# A minibinder against a bacterial thioesterase domain

An isoleucine near the very beginning of the target chain lay against the first helix of a 78-residue minibinder. The target was a bacterial protein containing a putative thioesterase domain, and the site ran from its N-terminal strand to a helix bearing both hydrophobic and charged side chains. All structures and outcomes here came from computation, with no assay behind them.

Target sequence: MFIQKEKSEEKNDNLAIKRIELEEFIKKNIPLANFMNFRIEELKRNFIKLSAPIKPNDNHYGTAFGGSLAILGILAGWGLLHFNMLQEKINGTIVIKEGTMKFIRPALSDFEAINNSLNNDLWESFKKDLLEKGKAEIKMESKLYSQYANVALHVGSFVGLMQKS

Starting binder: MSREEKIRLLYEFLLEGGAVVRLSPNARIRLHAAKEGDHWIVAAELDRDGERHVRSARVPEKALGEMAYMLTEELKAQ

In silico complex, binder last:
């Protein structure tokens, strides 16, 4: 065991801690997601990137299982909303109401989901409804990639519900 | 290196921006810490053979080194 100082450019980046906390939360509370062996590669208020290895997520044709692509797309949308709830200290839950998957081409290796569809105006509108009405709805779009090619698209309608204090 | 020496080194490195514990050529643990109000968050991630395992905890500053050591030992057992 060899201990050394971290030399990376991330030394003052609290976002690394927040992505680790979010990843731990998801893996502890959603066993199916934990089995996927996903990673949160990047997390910001308006951006999330997840990746997953193909090995635990393959079908016997050697491509990524469509269900795993869908789950990762959902987790990207849900995870970004949940992170914003935490950052704003809003005590509530986020659930998916409905969603669509478009499978564009086979994913032949490790795959990732990116969600950058949450801008500040959309978040502020969602937050306003949530705080004033106790309930809000928002559409989130996650793009799935494998080997830099777009392999699928997930569009989800998510509902936020305030928790009674 | 003794347990106490490891704890002190982890503490020092966390305050200086983070620590890396190398377990083998294909396994390492990265540790980060940041102040949050009157407490600290210690976060650790193991990368081993393409798998990632993560742990975090809230502690007072005086416990940073001990918590980092404990999270390292928990991750090694994965």

Each round applied several mutations together to the working design, the best binder up to that point. Residues belong to the binder unless marked as the target's.

## Round 1: Glu16Leu, Leu23Ile, Ala43Arg

Glu16, in the first helix, formed a salt bridge with target Lys5. On the sheet, Leu23 rested on target Met1, and Ala43 on target Ile17 and Ile20. The predicted verdict was a severely impaired binder. No reliable complex emerged, but a long, charged arginine plausibly fitted poorly where a methyl group had met two isoleucines.

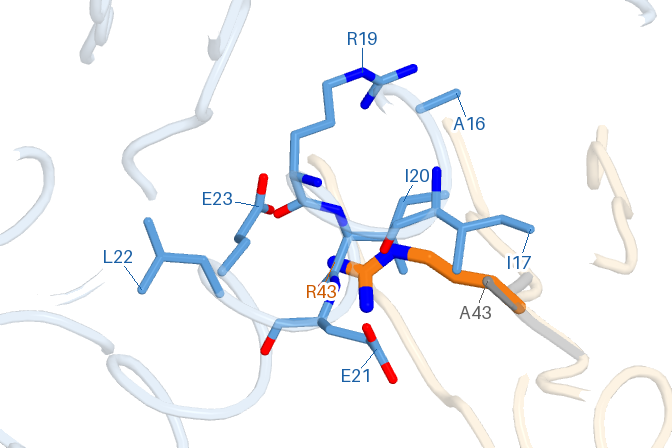
Ala43Arg overlaid on the earlier pose near target Ile17 and Ile20, with the old side chain gray, the new one orange and target residues blue. Throughout, dashed lines are the polar contacts of just the one model drawn; the text counts only contacts that most of the models share.

## Round 2: Phe13Arg, Ala34Asp, Glu45Met

Phe13 lay across target Ile3, Gln4 and Lys5, while Ala34 grazed target Asn14 and Ile17. Glu45 paired with target Arg19 and touched target Ile20. With these mutations, the modelled binder held the target far less firmly. Its placement was uncertain; trading an aromatic ring for a positive charge beside target Lys5 may have contributed.

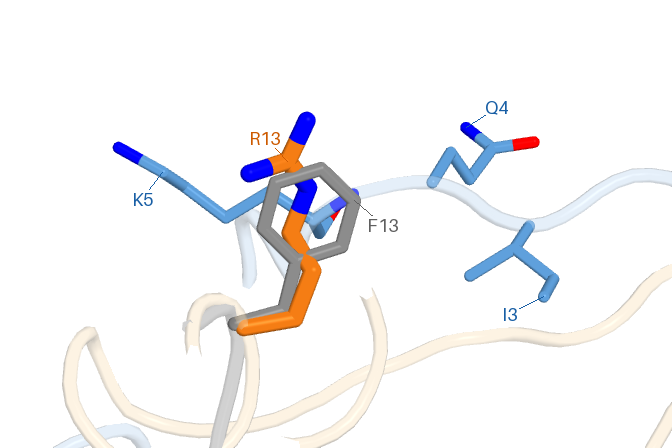
Phe13Arg overlaid on the earlier pose beside target Ile3, Gln4 and Lys5.

## Round 3: Phe13Tyr, His32Tyr, His39Ser

Phe13 covered target Ile3 through Lys5, His32 on the second strand touched target Ile17, and His39 had no lasting contact. By prediction, these mutations left the binder gripping more tightly, and the variant became the working design.

Tyr13 kept the old contacts, while Tyr32 spread across target Ala16, Ile17 and Ile20. Arg30 also ceased to crowd the like-charged target Arg19. Broader coverage of the hydrophobic helix face was a likely benefit, though no mutation was tested alone.

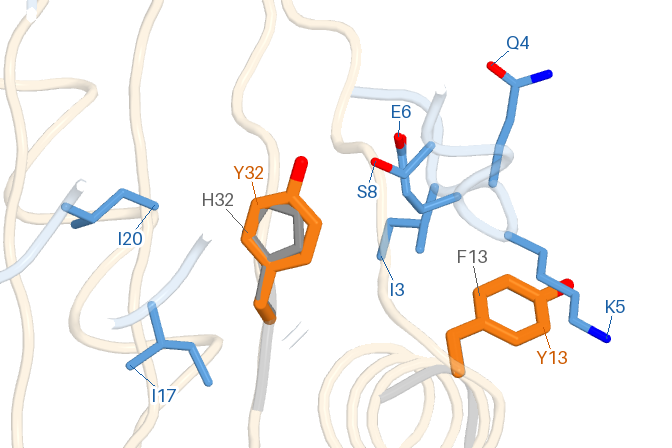
His32Tyr and Phe13Tyr with target Ile3, Gln4, Lys5, Ile17 and Ile20.

## Round 4: Tyr13Gln, Val21Met, Val54Phe

Tyr13 and Val21 packed on the target's N-terminus, the latter on target Met1. Val54, on the fourth strand, sat against target Ile20, Glu23 and Glu24. Owing to these changes, the computed interaction was badly undermined, and no convincing pose remained. Losing the ring at 13 or crowding the target helix at 54 could each have been responsible.

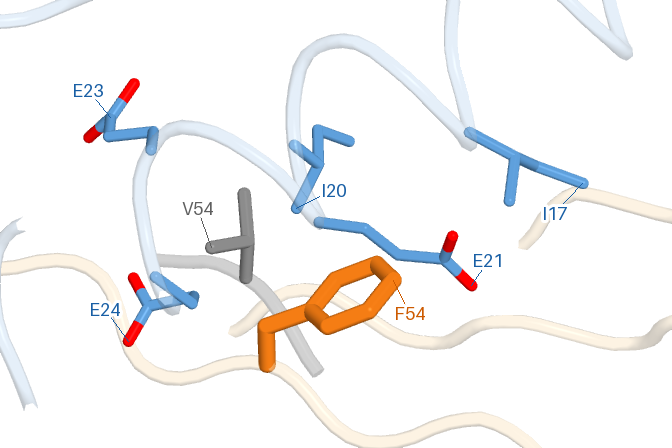
Val54Phe beside target Ile20, Glu23 and Glu24.

## Round 5: Leu31Phe, Glu45Gln, Glu61Lys, Lys76Ala

Leu31 and Glu61 made no persistent contact. Glu45 bridged to target Arg19, and Lys76, in the second helix, touched target Met1. This variant was flagged as probably tighter than the working design in the prediction, and replaced it.

Gln45 hydrogen-bonded to target Arg19 and still touched target Ile20, so a charge there appeared dispensable. Phe31, Lys61 and Ala76 stayed clear of the target, but Tyr69 and Thr72 now met target Met1, perhaps sheltering its nonpolar side chain better.

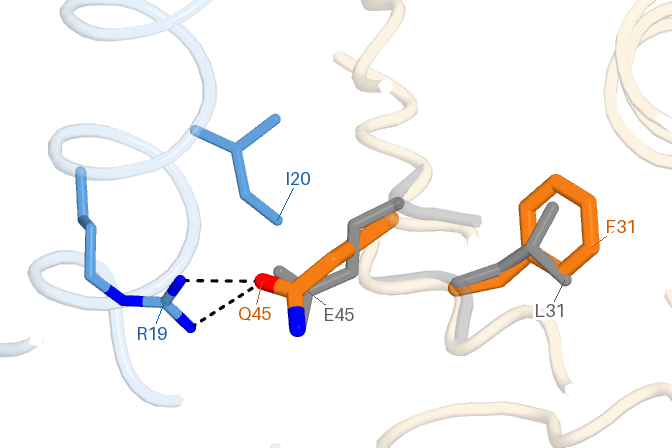
Glu45Gln and Leu31Phe with target Arg19 and Ile20.

## Round 6: Glu51Asp, Arg52Leu, Arg55Tyr

On the fourth strand, Glu51 touched target Asn37, and Arg55 brushed target Ile20 and Glu24. Arg52, although near target Arg19 and Arg39, formed salt bridges with target Glu23 and Glu41 and hydrogen-bonded to the backbone of target Ile40. In terms of predicted binding, this was a long step backward. The complex could not be modelled reliably, possibly because leucine could supply none of those polar side-chain bonds.

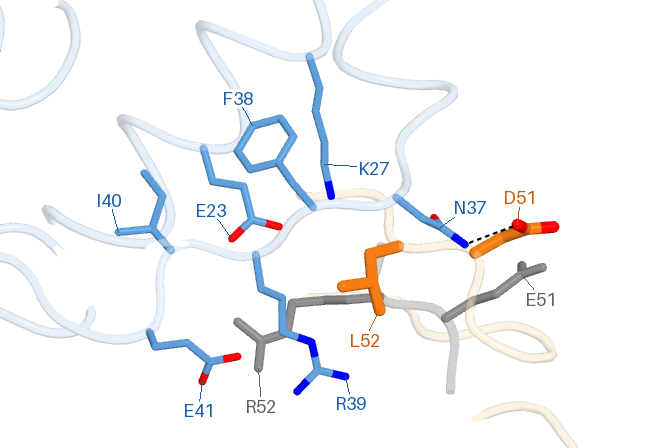
Arg52Leu and Glu51Asp near target Glu23, Asn37, Ile40 and Glu41.

## Round 7: Ala43Tyr, Ala44Glu, Ser56Ala

Ala43 faced target Ile17 and Ile20, Ala44 hardly reached the latter, and Ser56 hydrogen-bonded to target Glu24 through both backbone and side chain. The computed verdict was a greatly impaired binder, with no dependable pose. Tyrosine, like arginine earlier, may have been too large for position 43, and alanine at 56 lacked the bonding hydroxyl.

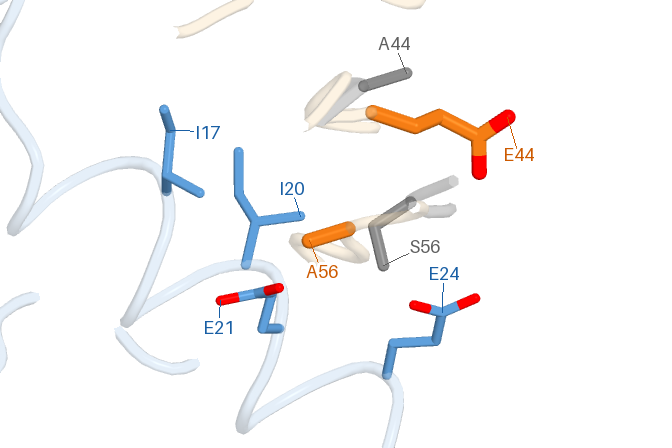
Ser56Ala and Ala44Glu overlaid on the earlier pose near target Ile20 and Glu24.

## Round 8: Val42Leu, Arg52Gln, Ser56Thr

Val42 had no regular partner, Arg52 linked target Glu23 and Glu41, and Ser56 bonded to target Glu24. With these mutations, the binder was predicted to hold the target less firmly.

Leu42 remained out of contact, and Thr56 preserved the serine's bonds. Gln52 hydrogen-bonded to target Arg39 but could not form the salt bridges, while Tyr32 and Ala43 lost target Ile17. Either loss could have outweighed the relief of repulsion at 52.

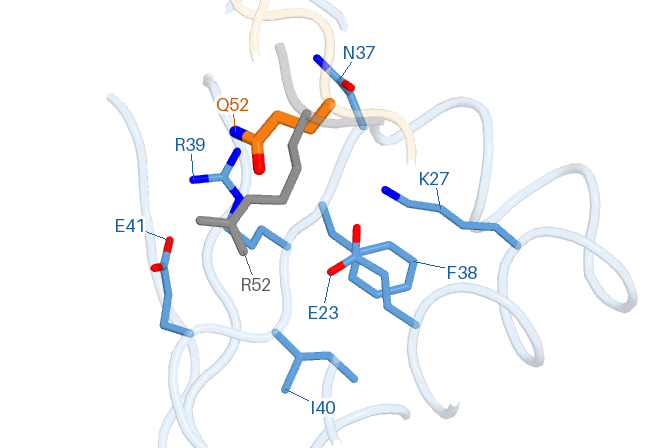
Arg52Gln among target Glu23, Asn37, Arg39 and Glu41.

## Round 9: Leu9Thr, Leu10Val, Val20Ile, Arg52Gln

Leu9 and Leu10 packed on target Ile3, Val20 paired its backbone with target Gln4, and Arg52 held its glutamate partners. These mutations probably left the modelled binder much more loosely bound.

Val10 and Ile20 kept their contacts, but the shorter Thr9 scarcely reached target Ile3. The salt bridges at 52 vanished, and Gln45 lost target Arg19 and Ile20. Weakening both ends of the interface may explain the size of the drop.

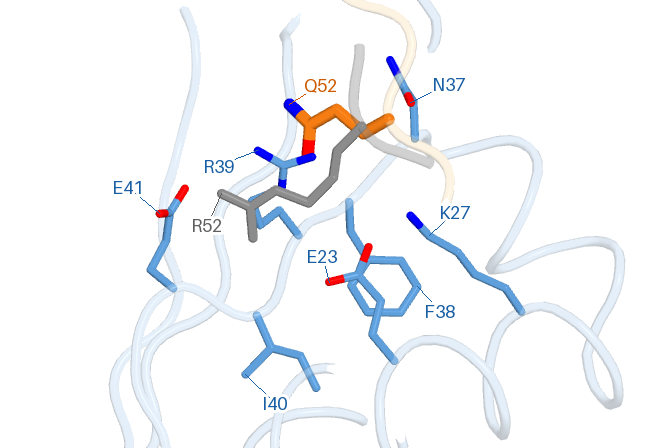
Arg52Gln with target Glu23, Lys27, Arg39 and Glu41.

## Round 10: Ala19Asp, Arg30Val, Ala44Ser

Ala19 skimmed target Gln4 and Glu6, Arg30 skimmed target Glu6, and Ala44 skimmed target Ile20. Due to these mutations, the predicted interaction was strongly undermined.

The replacements made little contact. New backbone bonds formed along the first strand, while Leu9 and Leu10 lost target Ile3 and Lys6 lost target Met1. Adding an acid and removing a base near target Glu6 may have shifted the target strand.

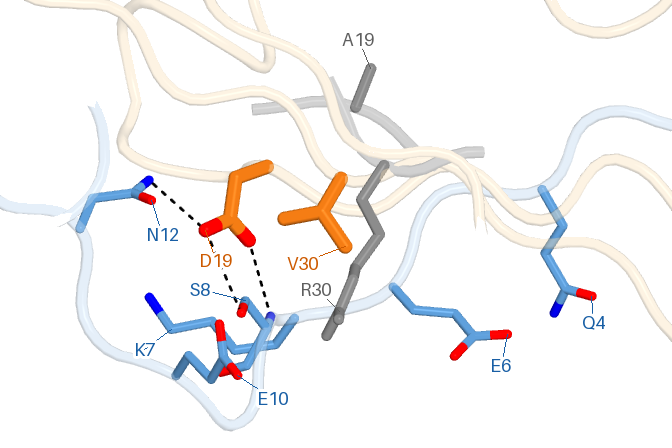
Ala19Asp and Arg30Val near target Gln4, Glu6 and Ser8.

## Round 11: Glu16Ala, Ala33Val, Ala34His

Glu16 paired with target Lys5, and both alanines lightly touched target Ile17. The variant was flagged as probably indistinguishable in computed binding, and the working design stayed.

Ala16 still packed on target Lys5, Val33 remained marginal, and His34 reached target Asn14. The lost salt bridge was apparently either minor or offset by new contacts.

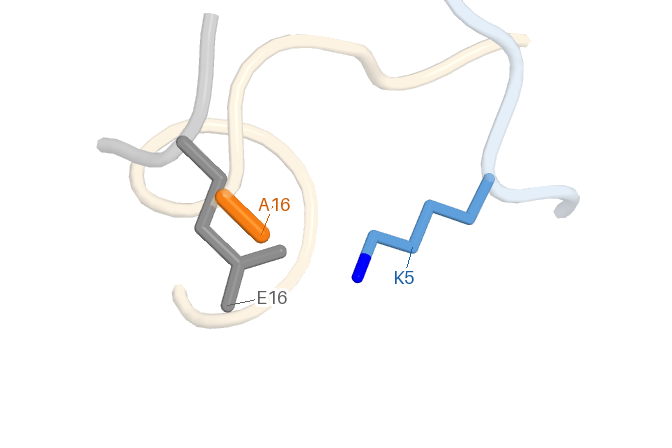
Glu16Ala beside target Lys5.

## Round 12: Leu9Trp, Arg22Phe, Arg30Tyr

Leu9 touched target Ile3, and Arg30 grazed target Glu6. Arg22 bonded to target Phe2 backbone to backbone, and also to target Gln4. For predicted binding, the set was neither a gain nor a loss, and it was not kept.

Phe22 retained the backbone bond and lay against target Phe2 and Gln4. Tyr30 packed on target Glu6, whereas Trp9 hardly met target Ile3. Strand pairing uses main-chain atoms, which may explain the tolerance at 22.

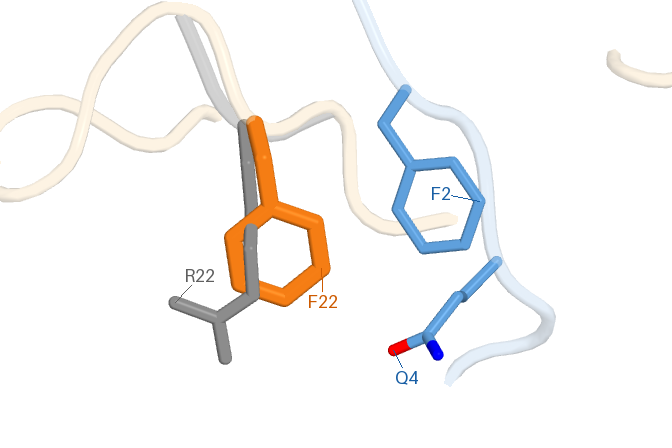
Arg22Phe with target Phe2 and Gln4.

## Round 13: Tyr13Ala, Ala33Pro, Ser56Lys

Tyr13 covered the target's first strand, Ala33 grazed target Ile17, and Ser56 bonded to target Glu24. The modelled verdict was a heavily impaired binder that found no trustworthy pose. Besides the loss of a ring and a hydroxyl, proline removed a backbone hydrogen-bond donor and may have distorted the second strand.

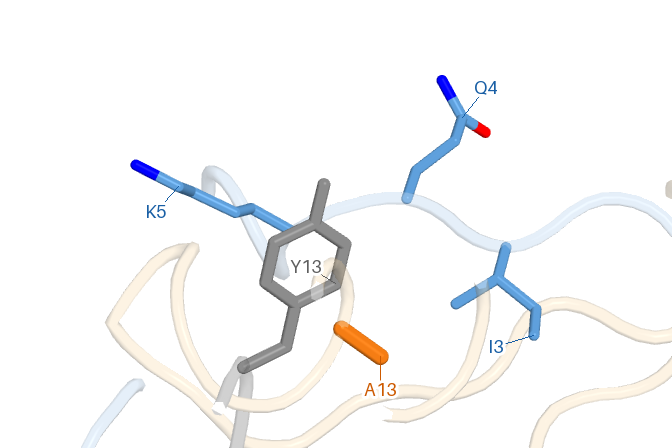
Tyr13Ala overlaid on the earlier pose beside target Ile3, Gln4 and Lys5.

## Round 14: Gly17Ser, Val20Ile, Glu36Asp

The backbones of loop residue Gly17 and of Val20 bonded to target Asn12 and Gln4, respectively. Glu36 formed a salt bridge with target Lys18. With these changes, the binder was expected to hold the target less firmly.

Ser17 lost its bond, the shorter Asp36 lost its partner, and Ile20 paired with target Glu6 instead, as Lys6 and Leu9 left target Ile3. The strand seemed to have slipped, though isoleucine at 20 had kept the original pairing in round 9.

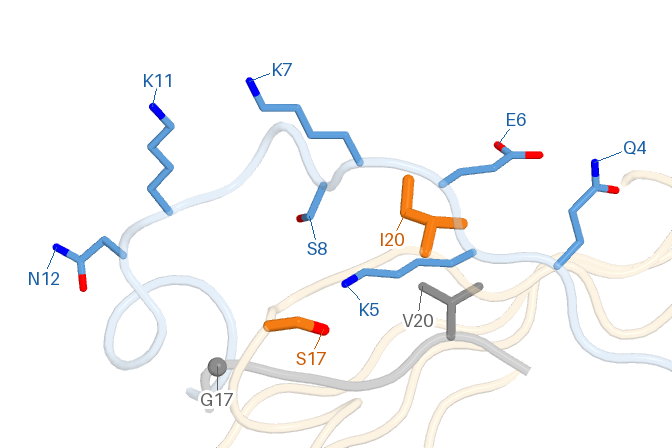
Val20Ile and Gly17Ser near target Gln4, Glu6 and Asn12.

## Round 15: Gln45Ala, Glu51Arg, Arg55Glu

Gln45 met target Arg19 and Ile20, Glu51 touched target Asn37, and Arg55 brushed target Ile20 and Glu24. According to the prediction, these mutations probably left the binder much more weakly attached.

Arg51 bonded to the backbone of target Asn34, and Glu55 paired with target Lys28 but sat near the like-charged target Glu24. Ala45 lost target Arg19, and Arg52 lost target Ile40. The new polar bonds apparently did not repay these costs.

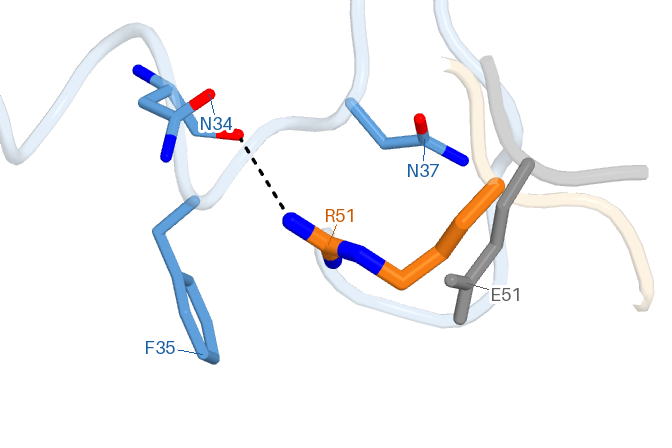
Glu51Arg near target Asn34, Phe35 and Asn37.

## Round 16: Arg22Asn, Glu36Met, Arg52Gln

Arg22 bonded to target Phe2 and Gln4, Glu36 to target Lys18, and Arg52 to target Glu23 and Glu41. Through these mutations, the computed interaction was severely undermined, leaving no credible pose. Removing salt bridges at both 36 and 52 was a plausible cause.

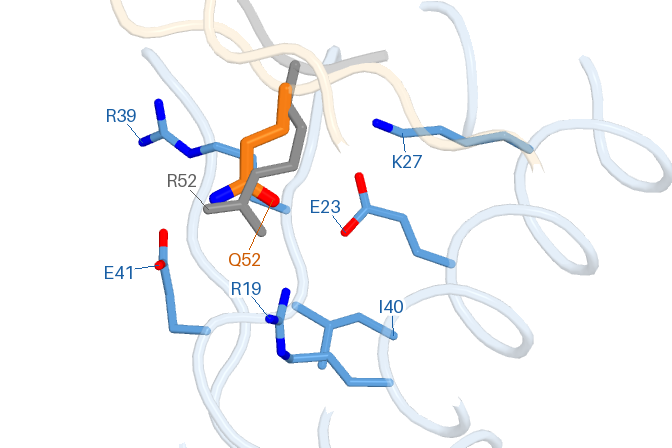
Arg52Gln overlaid on the earlier pose near target Glu23 and Glu41.

## Round 17: Glu12Asp, Val21Ala, Met70Lys

Val21 packed on target Met1, while the helical Glu12 and Met70 had no stable contact. This variant was flagged as probably tighter in predicted binding and became the working design.

Asp12 and Lys70 stayed off the interface. Ala21 still touched target Met1, now joined by Leu23, and Arg22 gained a salt bridge with target Glu6, although Gln45 left target Ile20. The smaller side chain may have let the target strand settle closer, but the contacts did not establish this.

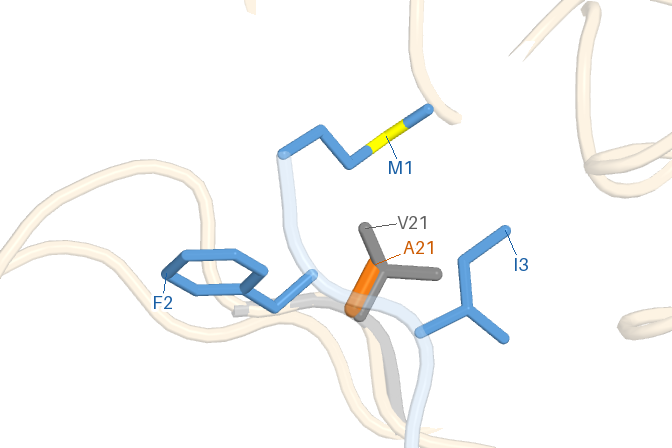
Val21Ala beside target Met1, Phe2 and Ile3.

## Round 18: Tyr13Asp, Ile41Leu, Val54Tyr

Tyr13 lay on target Ile3 through Lys5, Ile41 on target Ile17, and Val54 on target Ile20, Glu23 and Glu24. In modelled binding, this was a large step backward, with no reliable complex. As in round 4, a ring was removed at 13 and added at 54, so the two effects could not be separated.

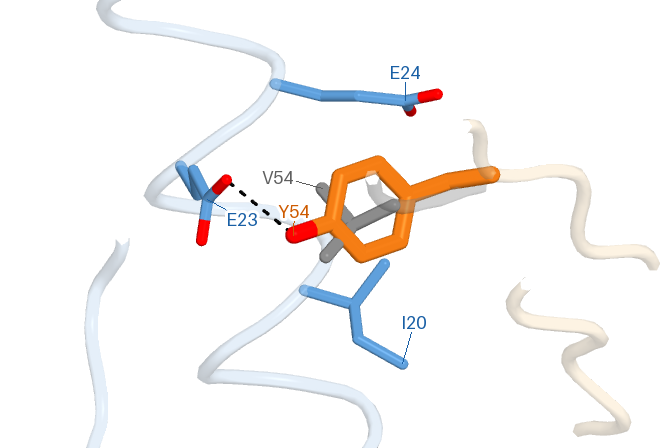
Val54Tyr beside target Ile20, Glu23 and Glu24.

## The final design

The best design carried the mutations of rounds 3, 5 and 17. It was predicted to bind far better than the starting binder, with a confidently modelled interface.

Final binder: MSREEKIRLLYDYLLEGGAVARLSPNARIRFYAAKEGDSWIVAAQLDRDGERHVRSARVPKKALGEMAYKLTEELAAQ

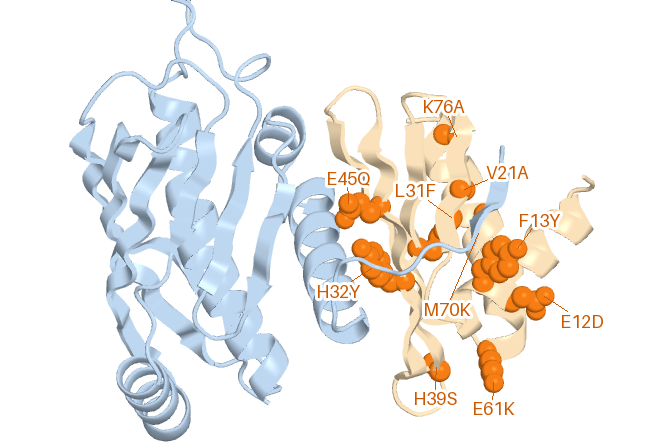
The final complex, with the target pale blue, the binder pale orange and side chains that differ from the start as orange spheres.

## What the target asked of a binder

At the target's N-terminus, the predictions favored backbone pairing through Gly18, Val20 and Arg22, with leucines at 9 and 10 and an aromatic ring at 13 covering target Ile3. Ala21, Leu23, Tyr69 and Thr72 surrounded target Met1, and arginines at 22, 28 and 30 complemented target Glu6.

Against target Ile17 and Ile20, they favored tyrosine at 32, isoleucine at 41 and compact nonpolar side chains at 43 and 54. The polar rim suited Glu36 opposite target Lys18, Gln45 opposite target Arg19, a small hydroxyl side chain at 56 for target Glu24, and especially Arg52 between target Glu23 and Glu41.

Since mutations always came in groups, the warnings remained inferences. The predictions disfavored variants that lost the ring at 13, added bulk at 43 or 54, replaced Arg52, or pulled the target's first strand away from the binder's first helix.